A lone tyrosine stood among the strand residues of the binding site on large ribosomal subunit protein uL18 from Polynucleobacter asymbioticus. The target sequence may represent one domain of that protein, and the design set against it was a helical minibinder of 71 residues.

Target sequence: MNKDESRQRRARQTRIRIAEAQANRLTVIRSNTHISAQVYSPCGTKVVAAASTMEKDLRQAIKNGGNAQAAAQIGKLVAERAVKAGVVDVAFDRSGHRYHGRIKALAEAAREAGLKF

Starting binder: DRDDRRFYYFTEIVNYYQENGADTATATAGALAALGLDDDALDDIDDDFIDRLRQILPDAADELARRKRRR

Modelled complex:
Amino acid sequence: MNKDESRQRRARQTRIRIAEAQANRLTVIRSNTHISAQVYSPCGTKVVAAASTMEKDLRQAIKNGGNAQAAAQIGKLVAERAVKAGVVDVAFDRSGHRYHGRIKALAEAAREAGLKF
Amino acid sequence: DRDDRRFYYFTEIVNYYQENGADTATATAGALAALGLDDDALDDIDDDFIDRLRQILPDAADELARRKRRR
């Protein structure tokens, strides 16, 4: 085992963990009929952006908040709001969620709208 | 503490929506959704939470109390 390669690998892992702890965080909350997303500041004390199928303007446009199309609309909207607030780089909080279905649709739309994760 | 974090996030999300032009009902619904407390999960909101909220966001506290009674 190359001792220089091992040291570099450990240093990269440390830098990644520090960067993730200091990153804004994209979080998704879903139910059978609704989906919401928020971008939080790194310490978790400030909401940078939020979007939800429960918003008044969206309730009329989104008849079913429980499908992938609604999830994509929320992903796009939260990403646009975060970018307007100056946030582009986020850590995606997938703890407890599988990356498929509505969660995947939201994440792909958010990336397409300008978030990097 | 978890209860203090939930109260803080609720108030911050209400403030976010209201700063962006949402009415109180919309802001409250958005904050509930962000906590995973939409229509069927209001049991986790007790009277102490509402009383604390009333001191800083009285219109949101009234809306939250109304939604809790309605379910």
């Amino acid at each position: 085992m190359n001792k220089d390669e091992s040291r570099q690998r450990r240093a990269r892992q440390t830098r990644i963990r520090i960067a993730e702890a200091q990153a804004n965080r994209l979080t998704v909350i879903r139910s059978n009929t609704h989906i919401s997303a928020q971008v939080y500041s790194p310490c978790g004390t400030k909401v940078v952006a939020a979007a939800s199928t429960m918003e008044k303007d969206l309730r009329q446009a989104i008849k079913n908040g429980g499908n992938a199309q609604a999830a994509a609309q929320i992903g796009k909207l939260v990403a646009e709001r975060a970018v307007k607030a100056g946030v582009v780089d986020v850590a995606f909080d997938r703890s407890g969620h599988r990356y498929h279905g509505r969660i995947k649709a939201l994440a792909e739309a958010a990336r397409e709208a300008g978030l990097k994760f | 503490d978890r209860d203090d974090r939930r109260f803080y996030y609720f108030t911050e999300i209400v403030n976010y929506y209201q700063e962006n032009g949402a009415d109180t009902a919309t802001a409250t619904a958005g904050a509930l959704a962000a906590l995973g407390l939409d229509d069927d999960a209001l049991d986790d909101i007790d009277d102490d939470f509402i009383d604390r909220l009333r001191q800083i966001l009285p219109d949101a506290a009234d809306e939250l109390a109304r939604r809790k009674r309605r379910r």

That tyrosine, target Y40, lay against Y9 of the binder's first helix, while binder Y8, Y16 and Y17 covered target T45, V47, A49, A50 and E55. The second helix reached target S36, Q38 and M54 through K56. Nothing here was measured: the structures and all effects on binding were a model's predictions, presumably sensible but still guesses. Each variant was made from the incumbent, the best design up to that point, and compared with it.

## Variant 1: position 34

The first substitution was A to D at position 34, in the second helix, where alanine rested against target Q38. The variant underperformed the starting design in silico and could not be placed reliably on the target. A carboxylate is costly to remove from water, which may have counted against it here.

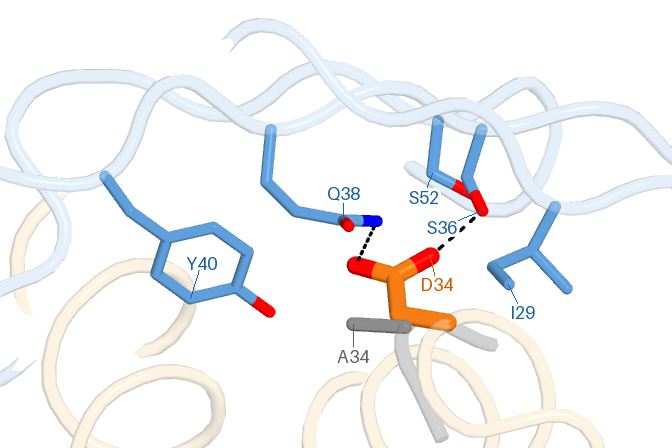
A to D at position 34 is shown near target S36, Q38 and Y40, with the old side chain gray, the new one orange and target residues blue. These views use one predicted model apiece and draw its polar contacts as dashes; the text follows the consensus of the predictions, so the two can differ.

## Variant 2: positions 16 and 38

Y to L at position 16 came with D to L at position 38. The tyrosine lay across target V47, A49 and A50, while the loop aspartate only grazed target S31 and H34. In silico, the pair underperformed, yielding no dependable complex. Leucine may have covered the hydrophobic patch less well than a broad ring, though neither substitution was tested alone.

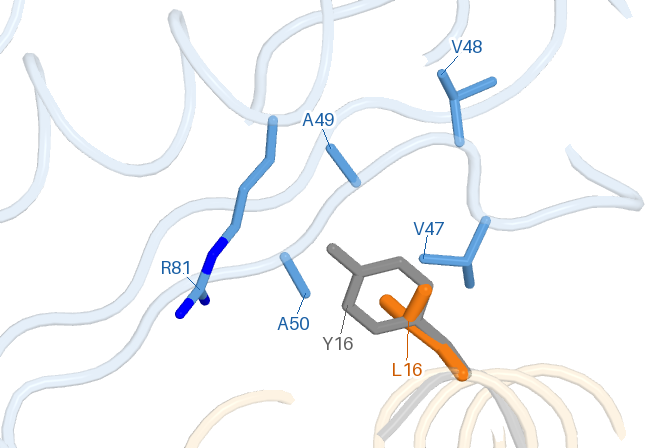
Y to L at position 16 is overlaid on the incumbent's pose beside target V47, A49 and A50.

## Variant 3: position 13

I to R at position 13 replaced a first-helix residue in light contact with target Y40 and V47. This variant underperformed in silico, and its placement was uncertain. A long, charged side chain was probably a poor match for those largely nonpolar neighbors.

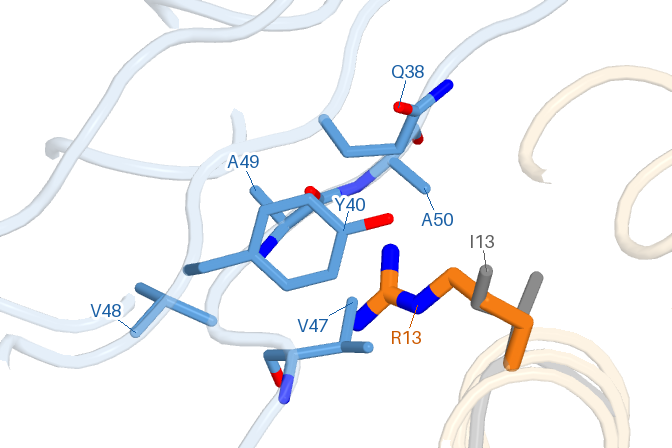
I to R at position 13 is overlaid on the incumbent's pose near target Q38, Y40 and V47.

## Variant 4: positions 9 and 33

Y to Q at position 9 was paired with A to M at position 33. The tyrosine touched target Y40 and hydrogen-bonded to the backbone of target G44; the alanine touched target M54 and bonded through its own backbone to target S36.

The variant outperformed the starting design in silico and became the incumbent. Glutamine kept both of the tyrosine's interactions, while methionine reached target I29, R30, H34, I35 and M54. That wider packing was the likeliest explanation, although the two effects were not separated. Elsewhere, binder E12 gained a salt bridge to target K46, and binder Y8 lost its hydrogen bond to target T45.

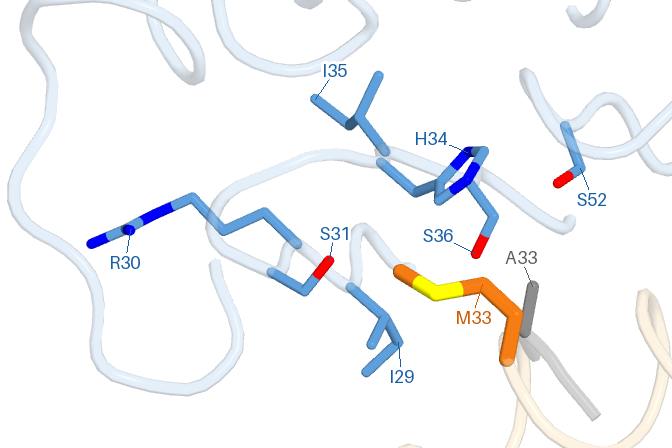
A to M at position 33 appears with target I29, R30, H34 and I35.

## Variant 5: positions 23 and 34

This variant combined D to L at position 23, a loop residue salt-bridged to target K56, with A to Y at position 34, next to target Q38. It underperformed by a wide margin in silico, with no trustworthy binding arrangement. Crowding by the ring, removal of the charge pair, or both could have been responsible.

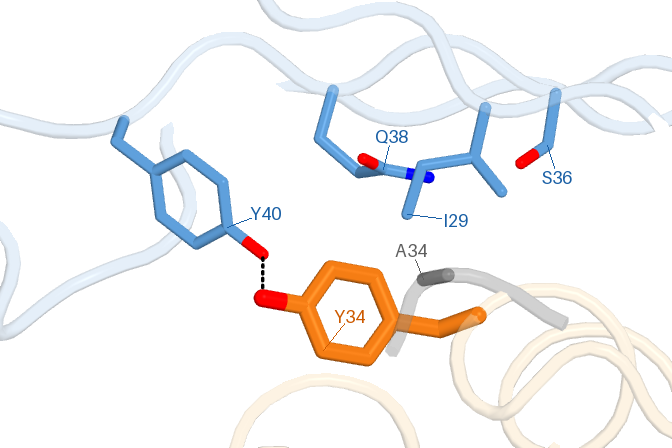
A to Y at position 34 is drawn with target I29, S36, Q38 and Y40.

## Variant 6: positions 8 and 34

Y to F at position 8 took the hydroxyl off a ring lying on target T45, and A to L at position 34 enlarged the side chain facing target Q38. The incumbent far outperformed this variant in silico. No convincing complex emerged, but the result fitted the idea that space at position 34 was limited, even for a nonpolar group.

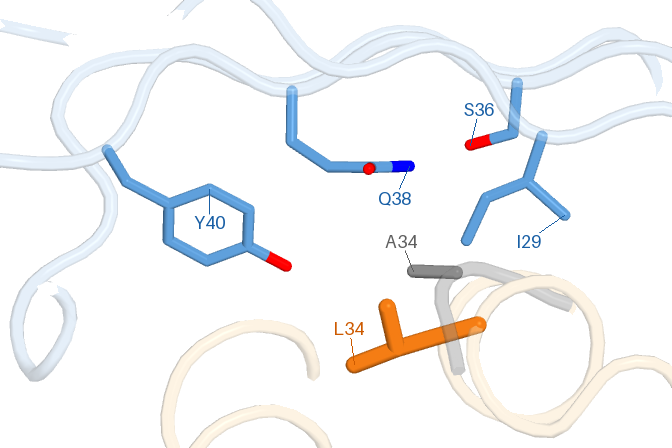
Target I29, S36, Q38 and Y40 are shown around A to L at position 34.

## Variant 7: positions 12 and 22

E to G at position 12 was made together with A to E at position 22. The original glutamate touched target V47 and formed a salt bridge with target K46; the loop alanine had no consistent partner.

Together they outperformed the incumbent in silico, and both were carried forward. Glycine only brushed target V47, but the new glutamate lay against target E55 and K56 and hydrogen-bonded to the latter's backbone. Binder I13 settled onto target Q38 and V47, and binder M33 added target S36, while binder D23 lost its salt bridge. The backbone bond and closer packing may have outweighed two lost charge pairs and the like charge of target E55.

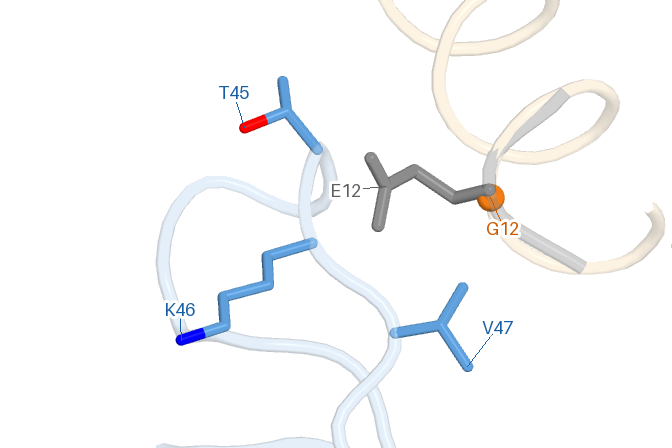
E to G at position 12 is shown beside target T45, K46 and V47.

## Variant 8: positions 22 and 33

E to A at position 22 and M to A at position 33 restored two starting residues. The glutamate had engaged target E55 and K56, and the methionine the patch around target I29 and I35. In silico, the variant underperformed heavily. Position 22 lost its hold and position 33 retained only target M54. The salt bridge from binder D23 returned but apparently could not make up for these losses.

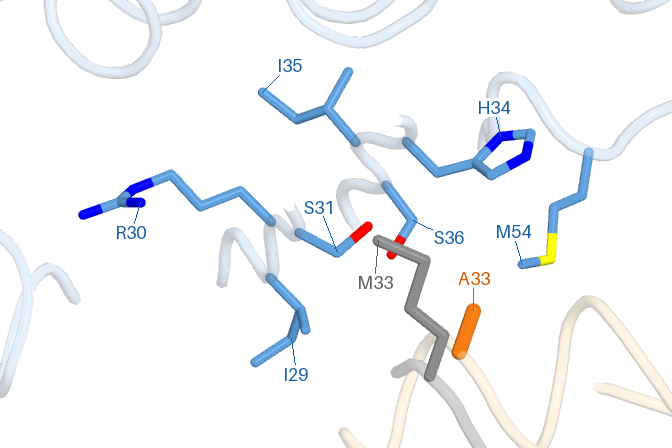
M to A at position 33 is drawn among target I29, R30, H34, I35 and M54.

## Variant 9: positions 5 and 34

R to N at position 5, which touched target G44, accompanied A to Q at position 34, which touched target Q38. The pair greatly underperformed in silico and left the binder without a well-defined placement. Glutamine was another side chain possibly too large for position 34, though losing the arginine could also have mattered.

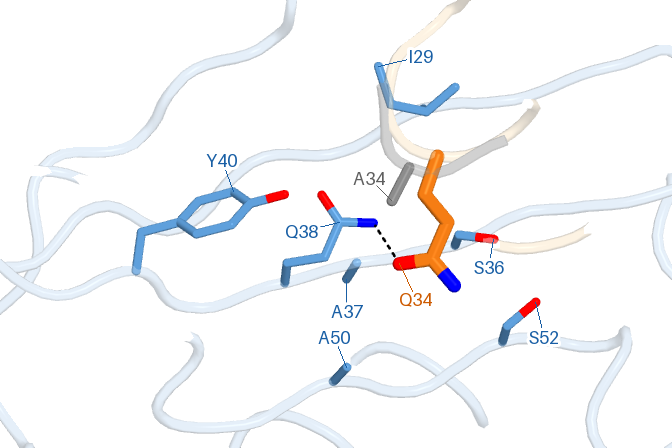
A to Q at position 34 appears near target S36, Q38, Y40 and S52.

## Variant 10: positions 13 and 17

The substitutions were I to E at position 13 and Y to N at position 17. Isoleucine contacted target Q38 and V47; tyrosine lay on target A50 and E55 and hydrogen-bonded to the backbone of target A51 and S52. This combination underperformed severely in silico, and no reliable complex was predicted. Glutamate probably suited the nonpolar contact poorly, and asparagine was probably too short to stand in for tyrosine.

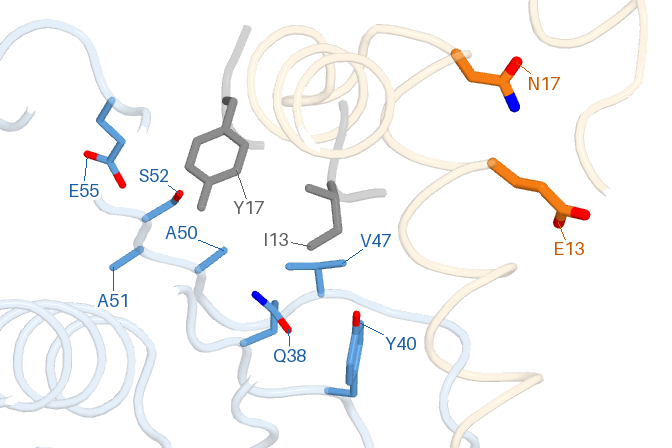
I to E at position 13 and Y to N at position 17 are overlaid on the incumbent's pose near target Q38, V47, A50 and E55.

## Variant 11: positions 9 and 12

Q to Y at position 9 and G to Y at position 12 put two rings on the first helix. Glutamine had engaged target Y40 and the backbone of target G44, while glycine skimmed target V47. The variant underperformed in silico. Binder Y9 now touched only target G44, binder Y12 met target T45, and binder Y8 and I13 lost their packing. Despite new polar contacts elsewhere, the added bulk may have unseated the helix.

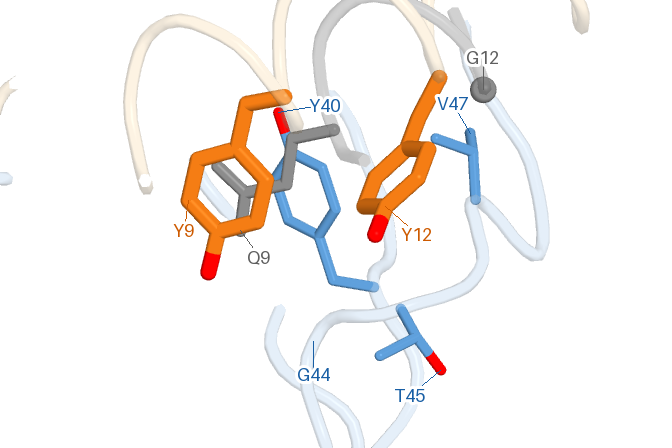
Q to Y at position 9 and G to Y at position 12 are shown with target Y40, G44, T45 and V47.

## Variant 12: position 56

I to L at position 56 altered a fourth-helix residue with no lasting target contact. It ran about level with the incumbent in silico and was not kept. Leucine also stayed clear of the target, and a new backbone hydrogen bond from binder G21 to target K56 brought no evident benefit.

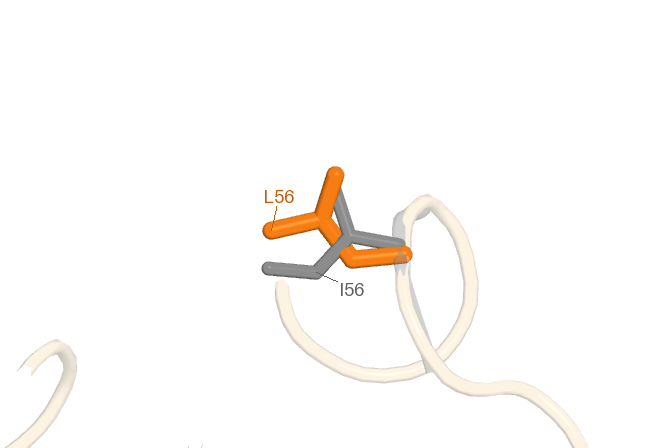
I to L at position 56 is shown with no target residue near enough to draw.

## Variant 13: positions 17 and 29

Y to L at position 17 was combined with A to S at position 29. The tyrosine contacted target A50 and E55 and the backbone of target A51 and S52; the alanine just reached target M54. The variant underperformed sharply in silico. Leucine kept only target E55, whereas serine made the same faint contact as alanine. Loss of the ring and its hydrogen-bonding hydroxyl was therefore the more plausible cause.

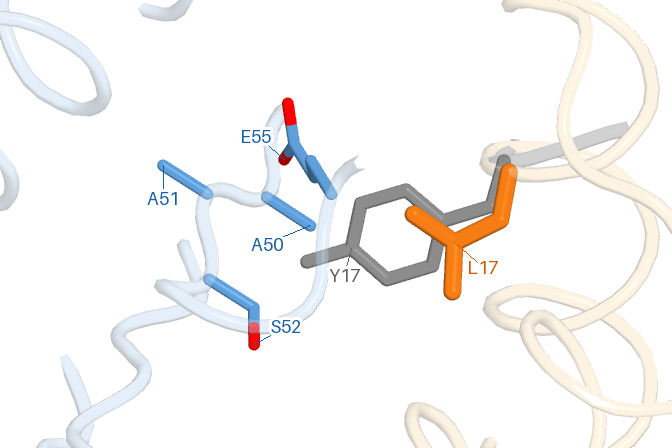
Y to L at position 17 is drawn against target A50, A51, S52 and E55.

## Variant 14: positions 5 and 22

R to A at position 5 shortened the residue on target G44, and E to Y at position 22 replaced the one bonded to the backbone of target K56. In silico, the incumbent outperformed this pair by a large margin. Alanine made no stable contact, and tyrosine touched target E55 without the backbone bond. Binder Q9 and Y17 also lost hydrogen bonds to target G44 and A51, suggesting a disturbance along the whole first helix.

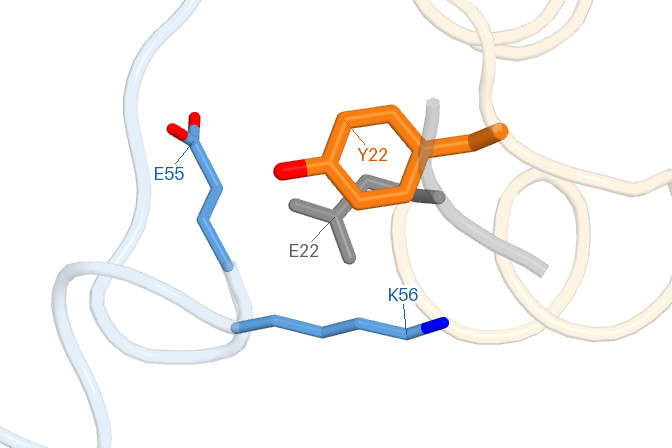
E to Y at position 22 appears beside target E55 and K56.

## Variant 15: position 38

D to E at position 38 lengthened a loop residue that had no regular contact with the target. This single substitution outperformed the incumbent in silico and was adopted. Glutamate made glancing contact with target M54, and binder I13 shifted from target Q38 to Y40. These small differences did not clearly explain the gain.

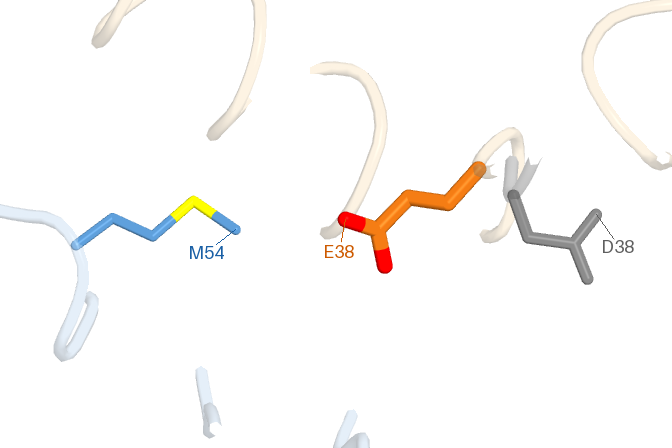
D to E at position 38 is shown with target M54.

## Variant 16: positions 13 and 16

I to Q at position 13 changed the residue on target Y40, and Y to I at position 16 changed the one spanning target V47, A49 and A50. The result underperformed badly in silico, with no credible docking arrangement. As in earlier variants, polarity at position 13 or the missing ring at position 16 may have spoiled the hydrophobic contact.

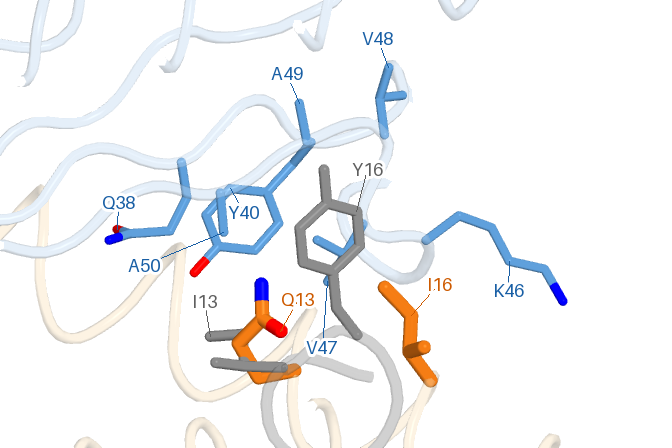
I to Q at position 13 and Y to I at position 16 are overlaid on the incumbent's pose by target Y40, V47, A49 and A50.

## Variant 17: positions 1 and 22

D to S at position 1, which had no steady partner, came with E to N at position 22, where glutamate bonded to the backbone of target K56 but sat close to the acidic target E55. The variant outperformed the incumbent in silico and replaced it. Serine remained unengaged, while asparagine kept the backbone bond and the packing on target E55. Relief of charge repulsion was the likely benefit, although it was not isolated and binder Y17 lost its bond to target S52.

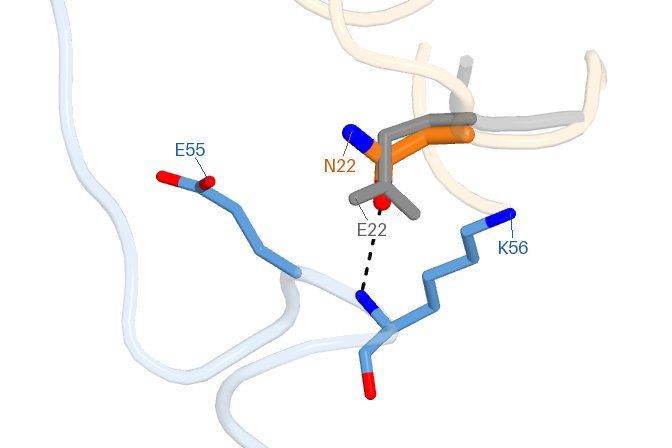
E to N at position 22 is drawn next to target E55 and K56.

## Variant 18: position 8

Y to N at position 8 replaced the ring resting on target T45. In silico, the variant roughly matched the incumbent, which stayed in place. Asparagine touched the same threonine, suggesting that this contact did not need an aromatic side chain.

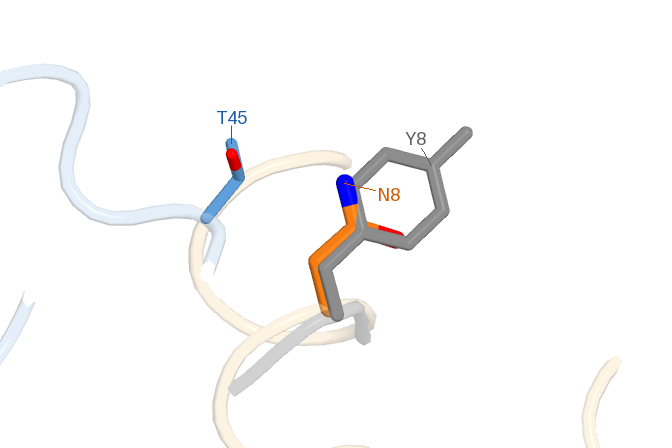
Y to N at position 8 is shown beside target T45.

## Variant 19: positions 12 and 34

G to E at position 12, in slight contact with target V47, was joined by A to G at position 34, against target Q38. The pair performed about as well as the incumbent in silico and was not adopted. Glutamate formed a salt bridge with target K46 and a hydrogen bond to the backbone of target V47, and the new glycine's backbone bonded to target Q38. Either both substitutions were nearly neutral or their effects cancelled.

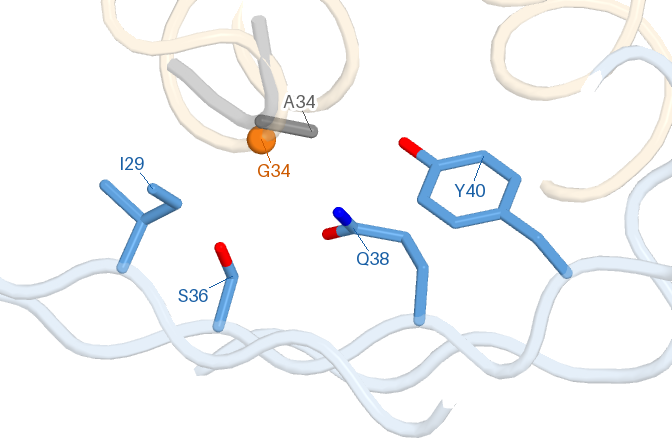
A to G at position 34 appears with target I29, S36, Q38 and Y40.

## The resulting design

Variant 17 was the best overall. It far outperformed the starting design in silico, and its interface was predicted with confidence. It carried D to S at position 1, Y to Q at position 9, E to G at position 12, A to N at position 22, A to M at position 33 and D to E at position 38.

Final binder: SRDDRRFYQFTGIVNYYQENGNDTATATAGALMALGLEDDALDDIDDDFIDRLRQILPDAADELARRKRRR

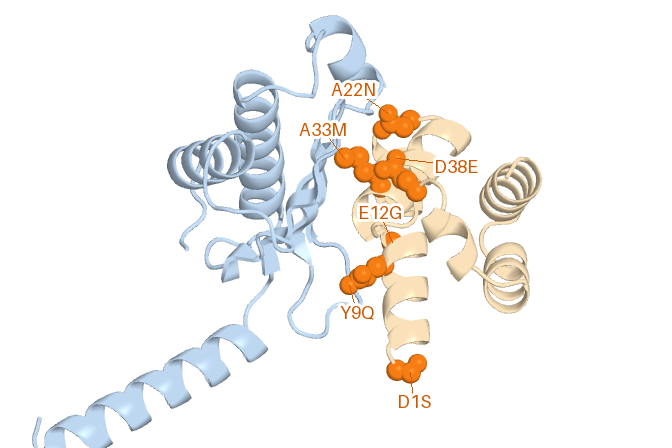
The whole final complex is shown with the target pale blue, the binder pale orange and side chains that differ from the start as orange spheres.

## What the predictions favored

On the binder's first helix, the predictions favored isoleucine at position 13 near target Y40, tyrosine at position 16 over target V47, A49 and A50, and tyrosine at position 17 reaching the backbone of target A51. Both tyrosines were changed only in paired substitutions, as was the arginine at position 5, which also seemed worth keeping. Glutamine served at position 9, and position 8 tolerated asparagine.

Beyond that helix, they favored a neutral hydrogen-bonding residue at position 22 for the backbone of target K56, and a long, flexible nonpolar side chain at position 33 for the patch around target I29, I35 and M54. Position 34 appeared to need alanine or perhaps glycine, and position 38 did better with glutamate than aspartate.

The choices to avoid, by these predictions, were anything larger than alanine at position 34, charged or polar residues at position 13, loss of the rings at positions 16 and 17, and rings at positions 9 and 12 together. Salt bridges to target K46 and K56 were a poor guide to the computed outcome, and close packing with well-placed hydrogen bonds to the target's backbone appeared to matter more.